Side-chain recognition at the surface of a Dietzia timorensis DUF2267 protein

The surface covered by the binder consists of helices and an adjoining loop on a DUF2267 domain-containing protein from Dietzia timorensis. It presents aliphatic side chains, acidic groups and exposed backbone to a helical minibinder of 71 residues. All structures here are computer models, and the outcomes drawn from them are predictions rather than measurements.

Target sequence: MALTDTQRGDGVDDFLTQVREKASQLSSNTEAETVTNVVLEVLADAVSVEQMAELLKSVPDLLTPSGKSVAGNPDQIDVQHFLKRVQDESEFTDEGLAEPHARAVLSTVAEWVPGDQLDDTLAQLPKSLRDLFTVNP

Starting binder sequence: MRERERRRELDREIIDFILSIPPYSERARKYKAEGRSDRAIIKYFIIYILAGKLPPSLKEELLEKYRRRRA

Predicted complex (target, then binder):
């Protein structure tokens, strides 16, 4: 079952390896998982629960409950708000790394998710966030 | 505020329901011990239900409670 830890490791390791290829400062899959959990938590606040559920049909079970944040009102999260939450909530995201870490996770999501589902997700996001789903040099 | 209080009461009802259903109760207790809010835990379970990763019998009851909470 997806909510047990017994069987979720197969796709998880591949996903996290791809995140680390894009964010080489992350020295382990444990660090990459922490960063990925936070980025997906913020994404889940930026889109509908239905849209996030669609993404999870293609993305490994890396979403976890939000931290102690009381972010009960994220109607529209712009890129600066998104990156601030990543910076604040991710243990392994030092100053200046929020954007490369968010981009590493979100561009990996974009590679794993069918194009139609990705387009539906992007339609729920401000344009400023959509750029994070592409790889920057 | 009466509406905020009703939403908290519905969240408690939903969490109590999750806590009554092994093995999901174990996961919910873990996250509560980590300091996650009831709201965050509920959203987590709703997303995985909608993704088709929970049994159908839990799906309908939990979704109905969640929709009532969001209305």
């Amino acid at each position: 079952m997806a909510l047990t830890d017994t069987q979720r490791g197969d796709g998880v390791d591949d996903f996290l390896t791809q995140v680390r290829e894009k964010a080489s400062q992350l020295s382990s899959n444990t660090e990459a998982e922490t960063v990925t959990n936070v980025v997906l938590e913020v994404l889940a606040d930026a889109v509908s629960v239905e849209q996030m559920a669609e993404l999870l049909k293609s993305v490994p079970d890396l979403l976890t409950p939000s931290g102690k944040s009381v972010a009960g009102n994220p109607d529209q999260i712009d890129v600066q708000h998104f990156l601030k939450r990543v910076q604040d909530e991710s243990e392994f995201t030092d100053e200046g790394l929020a954007e490369p870490h968010a981009r590493a996770v979100l561009s990996t999501v974009a590679e794993w998710v069918p194009g139609d589902q990705l387009d539906d997700t992007l339609a729920q996001l401000p344009k400023s966030l959509r750029d994070l789903f592409t790889v920057n040099p | 505020m009466r509406e905020r209080e009703r939403r908290r009461e519905l969240d408690r009802e939903i969490i109590d329901f999750i806590l009554s259903i092994p093995p999901y109760s174990e996961r919910a207790r873990k996250y509560k011990a980590e300091g996650r809010s009831d709201r965050a835990i509920i959203k987590y379970f709703i997303i995985y239900i909608l993704a088709g990763k929970l049994p159908p019998s839990l799906k309908e009851e939990l979704l109905e409670k969640y929709r009532r909470r969001r209305a």

In the starting model, the binder's third helix lies across target V49, M52, A53, L56 and L63, with acidic E41 and D45 and the T64–G67 loop nearby. Its second helix meets target L3 and P65. Each trial edits the baseline, meaning the best design so far, and is judged against it.

Trial 1. Taken together, the edits Y44F/Y48L appear to disfavor binding strongly in the prediction. Both tyrosines belong to the binder's third helix. Y44 rests against target L3, L63, T64 and P65, while Y48 touches L3, L56, D61 and L63 and hydrogen-bonds to the L63 backbone. The edits remove both hydroxyls and one ring. The variant has no reliable docked position, and the loss cannot be assigned to either edit.

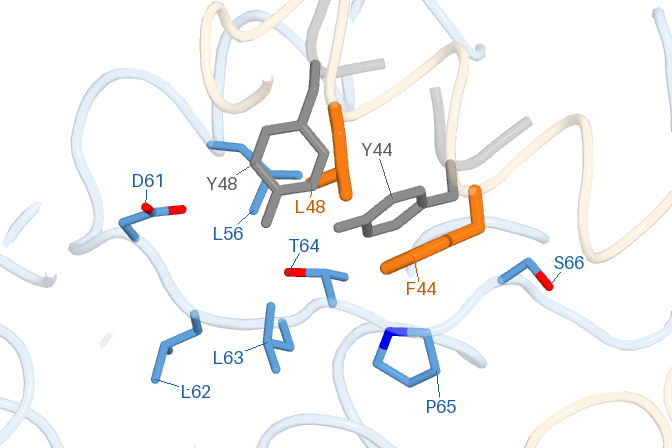
Y44F/Y48L near target L56 and D61–S66, with old side chains gray, new ones orange and target residues blue. The close-ups each come from a single predicted structure, whose polar contacts are dashed; the text counts only contacts that most of the models share.

Trial 2. The binder carrying K43N/L50Y is predicted to underperform the baseline by a wide margin. On the third helix, K43 forms a salt bridge with target D45, hydrogen-bonds to the A44 backbone and leans on V49; L50 covers target V49 and E50. Asparagine gives up charge and reach, while tyrosine adds bulk. Either could be responsible, and the model offers no dependable complex to inspect.

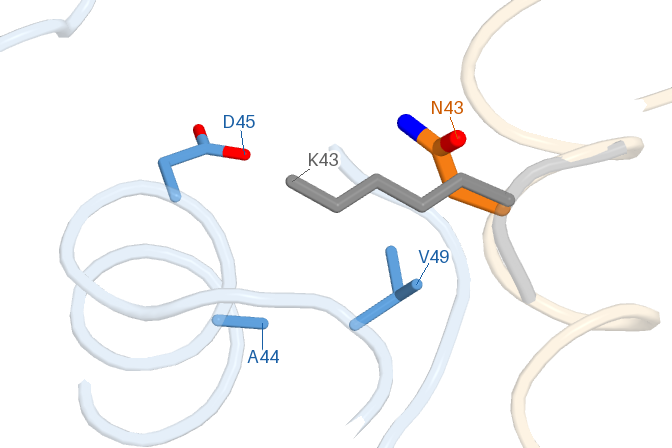
K43N, overlaid on the earlier design's pose, beside target A44, D45 and V49.

Trial 3. Within the binder, the Y24F/K43F change sharply decreases predicted affinity for the target. Y24, on the second helix, touches target L3 and keeps its ring as phenylalanine. Phenylalanine at 43, however, can supply neither the salt bridge to target D45 nor the hydrogen bond to A44. That makes it the likelier cause, although the edits are not separated and the variant's placement is uncertain.

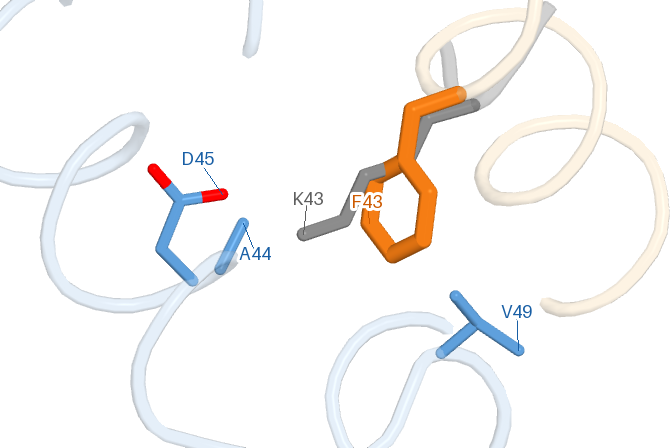
K43F, overlaid on the earlier design's pose, with target A44, D45 and V49.

Trial 4. For R36L/P55W, the computed result is a regression from the baseline. Binder R36, in the loop before the third helix, pairs with target E41 and hydrogen-bonds to the P65 backbone. Leucine preserves its contact with P65 and G67 but makes neither polar bond. Tryptophan at binder loop position 55 reaches target M1, where proline had no steady partner. The binder shifts, and its A40, Y44 and I47 lose touch with target S66, T64 and L56, respectively. The missing polar anchor is a plausible cause, though the tryptophan may contribute.

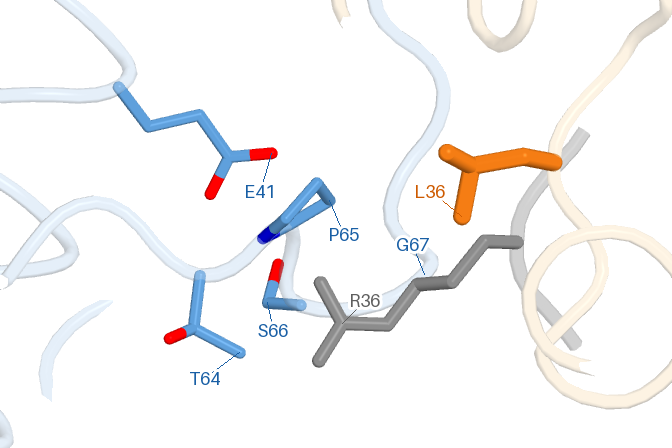
R36L near target E41 and the T64–G67 loop.

Trial 5. As a pair, Y31E/F45R appears highly unfavorable to modeled binding. Binder Y31, on the second helix, lies against target P65, and F45, on the third, meets target L3. Both edits put a charge where an aromatic ring faced a nonpolar partner, which probably makes burial costly. No convincing complex emerges to distinguish their effects.

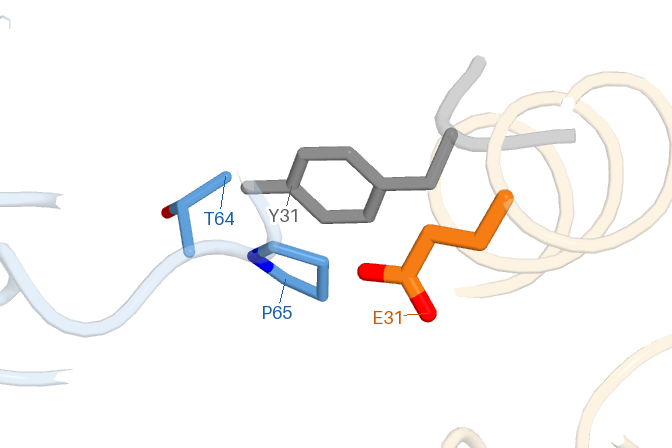
Y31E beside target T64 and P65.

Trial 6. The binder carrying Y31H alone falls far below the baseline in predicted binding. Histidine is still aromatic, but it is smaller and more polar than tyrosine, and the model no longer settles on a bound arrangement. Proline rings associate well with electron-rich aromatic faces, so tyrosine may cover target P65 in a way that histidine cannot. It may also support the binder's own fold.

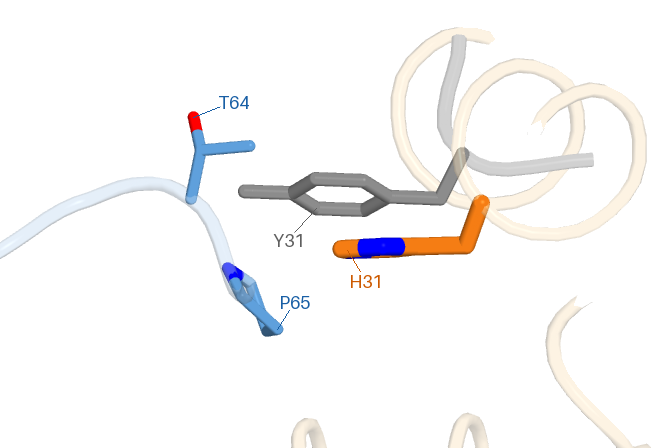
Y31H next to target T64 and P65.

Trial 7. The single change K43N greatly decreases the binder's predicted affinity. Again the variant cannot be docked with confidence, so this edit is sufficient for a loss like that of trial 2, and the effect of L50Y remains unknown. Lysine seems suited to this site because its hydrocarbon stem meets target V49 while its charged tip reaches D45 and the A44 backbone. Neither asparagine nor phenylalanine can do both jobs.

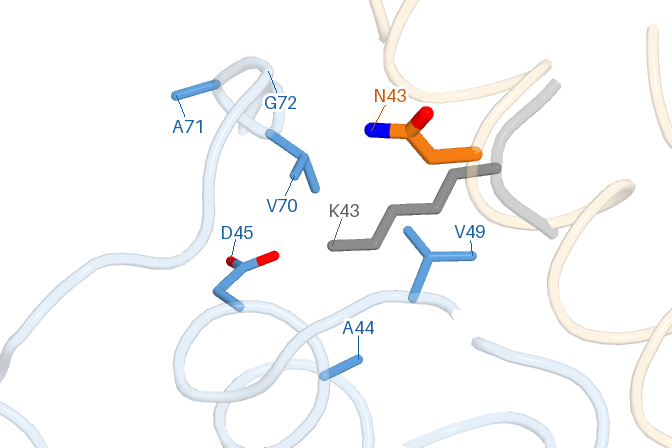
K43N with target A44, D45, V49 and V70–G72.

Trial 8. For Y44L/Y48L, the prediction is a steep regression from the baseline. Of the tyrosines' target partners, binder L44 retains only P65 and L48 only L63, without the backbone hydrogen bond. The complex rearranges: binder L50 gains target A53, but R36 lets go of P65 and I47 of L56. The shorter side chains seem to cover this surface poorly, although Y48L, shared with trial 1, is not tested by itself.

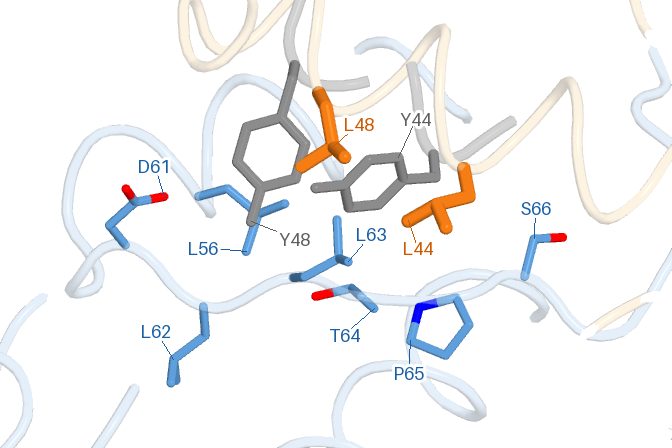
Y44L/Y48L facing target L56 and D61–S66.

Trial 9. In combination, R39H/I46V appears to disfavor modeled binding heavily. Both sites are on the binder's third helix. R39 touches target G72 and hydrogen-bonds to its backbone, whereas I46 only grazes target V49. Histidine may be too short to reach G72, and valine may loosen local packing, but with no trustworthy complex these remain conjectures.

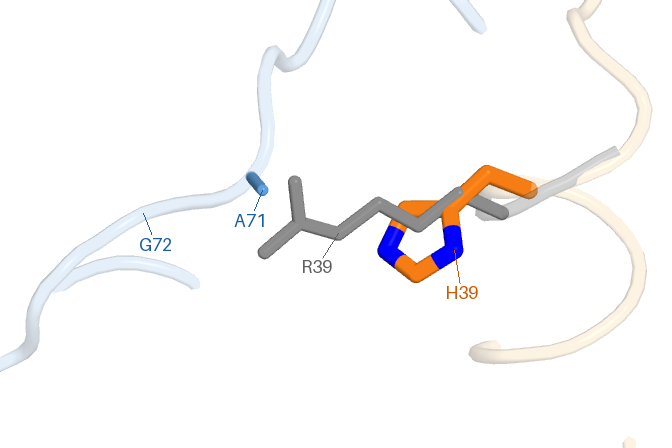
R39H near target A71 and G72.

Trial 10. The binder carrying R27M/K53N is expected to bind much less well than the baseline. R27, on the second helix, touches target L3 and hydrogen-bonds to its backbone. K53, in the loop after the third helix, contacts target A2, bonds to the L56 backbone and forms a salt bridge with D61. The edits remove both positive charges, plausibly releasing these edges of the interface. The bound geometry is unresolved, as is each edit's share.

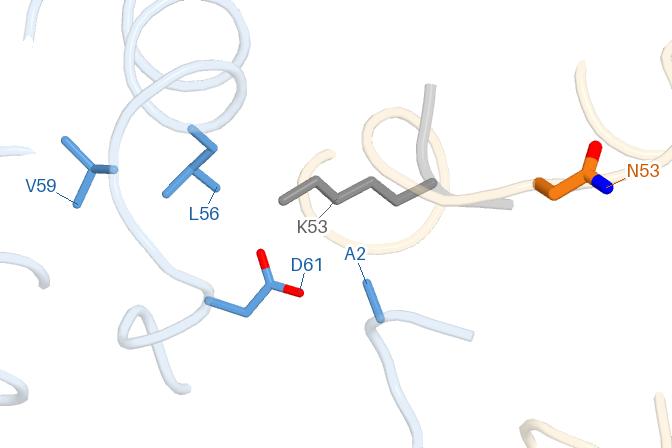
K53N, overlaid on the earlier design's pose, among target A2, L56, V59 and D61.

Trial 11. Within the binder, the Y48M change increases predicted affinity for the target. Methionine gives up the tyrosine's contacts with target L3, L56 and L63, including the hydrogen bond, and merely brushes D61. Binder K53 gains a hydrogen bond to the target V59 backbone, while I47 loses L56. The contacts do not readily explain the gain; a flexible, unbranched chain may let neighboring residues seat more comfortably. Tyrosine is evidently dispensable here, and Y48M joins the baseline.

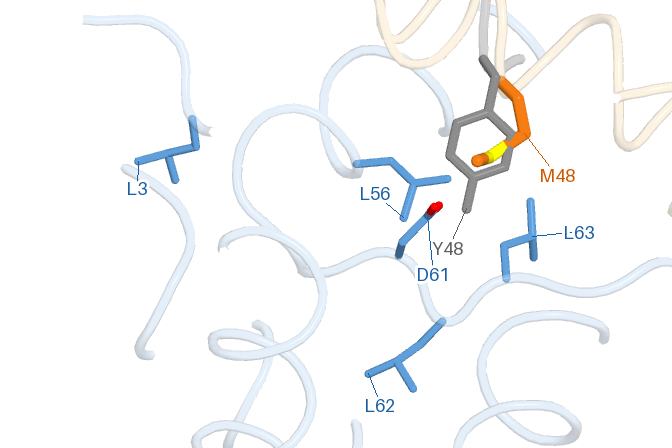
Y48M near target L3, L56 and D61–L63.

Trial 12. For E3R/L58G, the computed result is an improvement on the baseline. Position 3 lies in the binder's first helix and position 58 in a loop, and neither has a steady target partner before or after. Contacts therefore give no explanation. Added positive charge could complement the acidic target, or glycine could relax the loop, but neither idea is tested separately. Both edits are carried forward with Y48M.

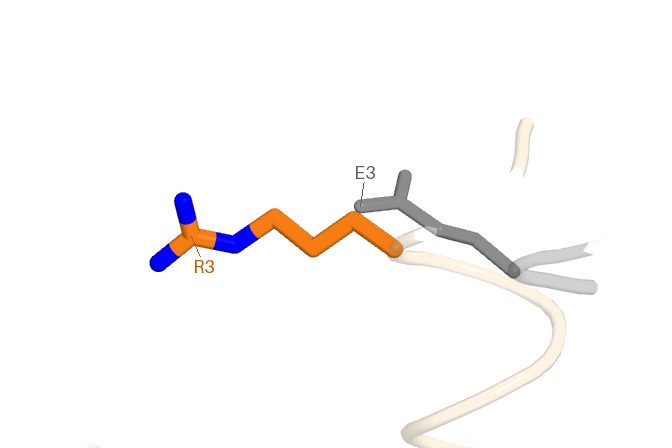
E3R, with no target residue close enough to be drawn.

Trial 13. Taken together, A40R/Y44R appears strongly unfavorable to predicted binding. In the baseline's third helix, A40 touches target S66 and Y44 covers L63, T64 and P65. The new R40 hydrogen-bonds to the target G67 backbone, while R44 pairs with E41, bonds to the T64 backbone and touches S66. The binder moves and its K53 gains a salt bridge to target D61, but Y31 loses its packing against P65, and R36 against P65 and G67. The new polar bonds apparently fail to repay the lost fit around the loop.

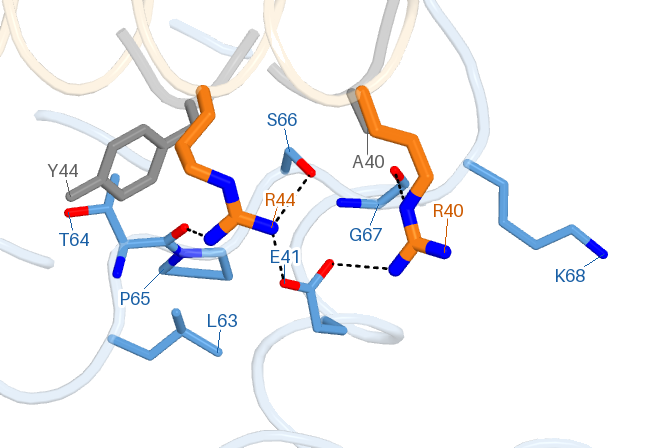
A40R/Y44R with target E41 and L63–K68.

Trial 14. The binder carrying only Y44R also trails the baseline badly in predicted binding. It finds no well-defined place on the target, so a large loss does not require A40R. Target L63 and P65 seem to suit a broad ring better than a charged chain. Phenylalanine and leucine at 44 also accompany large losses, but only alongside Y48L, which leaves the role of the tyrosine hydroxyl open.

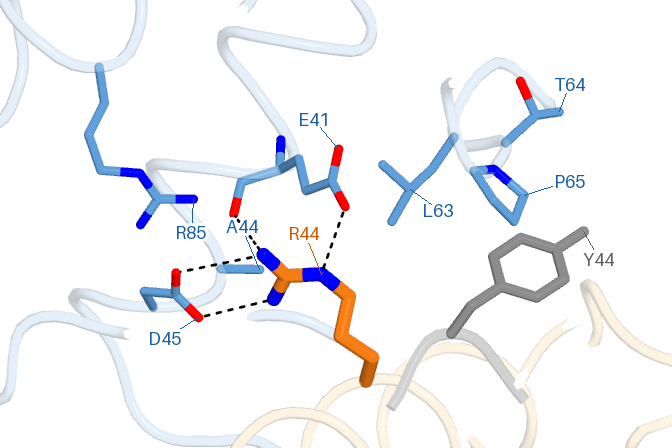
Y44R near target E41, D45 and L63–P65.

Trial 15. The Y31I/A51V change markedly lowers the binder's predicted affinity. Binder I31 still touches target P65, and V51, at the end of the third helix, adds target L56 to alanine's contact with A53. Yet the binder is displaced: K53 gains contact with target D61, while R36, A40 and Y44 lose G67, S66 and L63, respectively. Valine may act as a wedge, or isoleucine may be a poor substitute for the ring, consistent with the other edits at 31.

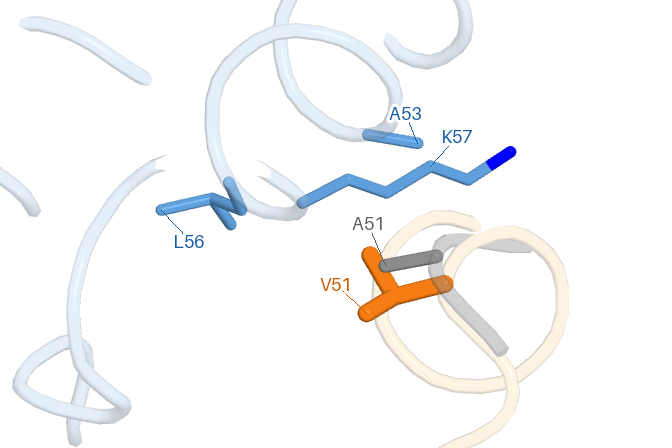
A51V beside target A53, L56 and K57.

Trial 16. For L50T/K53L, the prediction is a large regression from the baseline. Binder T50 touches target A53 instead of V49 and E50. Binder L53 stays against target L56 but cannot make lysine's hydrogen bond to its backbone. Binder K43 also loses target V49, and I47 loses target A53. Thinner nonpolar cover and the missing hydrogen bond may both contribute.

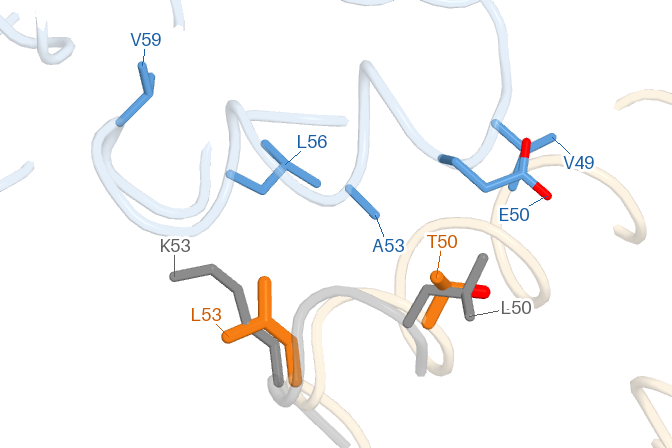
L50T/K53L with target V49, E50, A53, L56 and V59.

The best design overall is that of trial 12, carrying E3R/Y48M/L58G. It is predicted to bind far better than the starting design, and its interface is modeled with confidence.

Final binder sequence: MRRRERRRELDREIIDFILSIPPYSERARKYKAEGRSDRAIIKYFIIMILAGKLPPSGKEELLEKYRRRRA

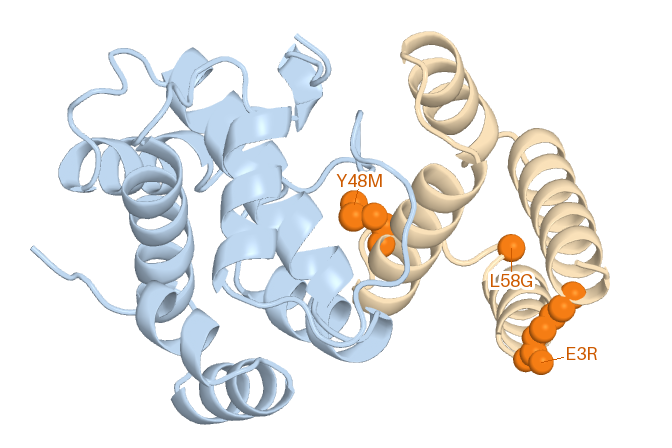
The final complex, with the target pale blue, the binder pale orange and the side chains changed by E3R/Y48M/L58G as orange spheres.

The predictions favor a nonpolar center bordered by long, positively charged side chains. Binder I46, I47, L50 and A51 cover the target patch formed by V49, M52, A53 and L63, while Y31 and Y44 lay aromatic rings against P65 and small A40 meets S66. Around them, binder K43 pairs with target D45, R36 with E41 and R70 with E50, and K53 bonds to the L56 backbone. Single edits give the firmest support for tyrosine at 31 and 44, lysine at 43 and methionine over tyrosine at 48. The other preferences rest on paired edits or modeled contacts alone.

The models argue against removing the positive charge at binder position 43, and less directly at 36 and 53. They also disfavor smaller polar or charged replacements for the rings beside target P65, and added contacts that come at the cost of displacing the binder from that loop.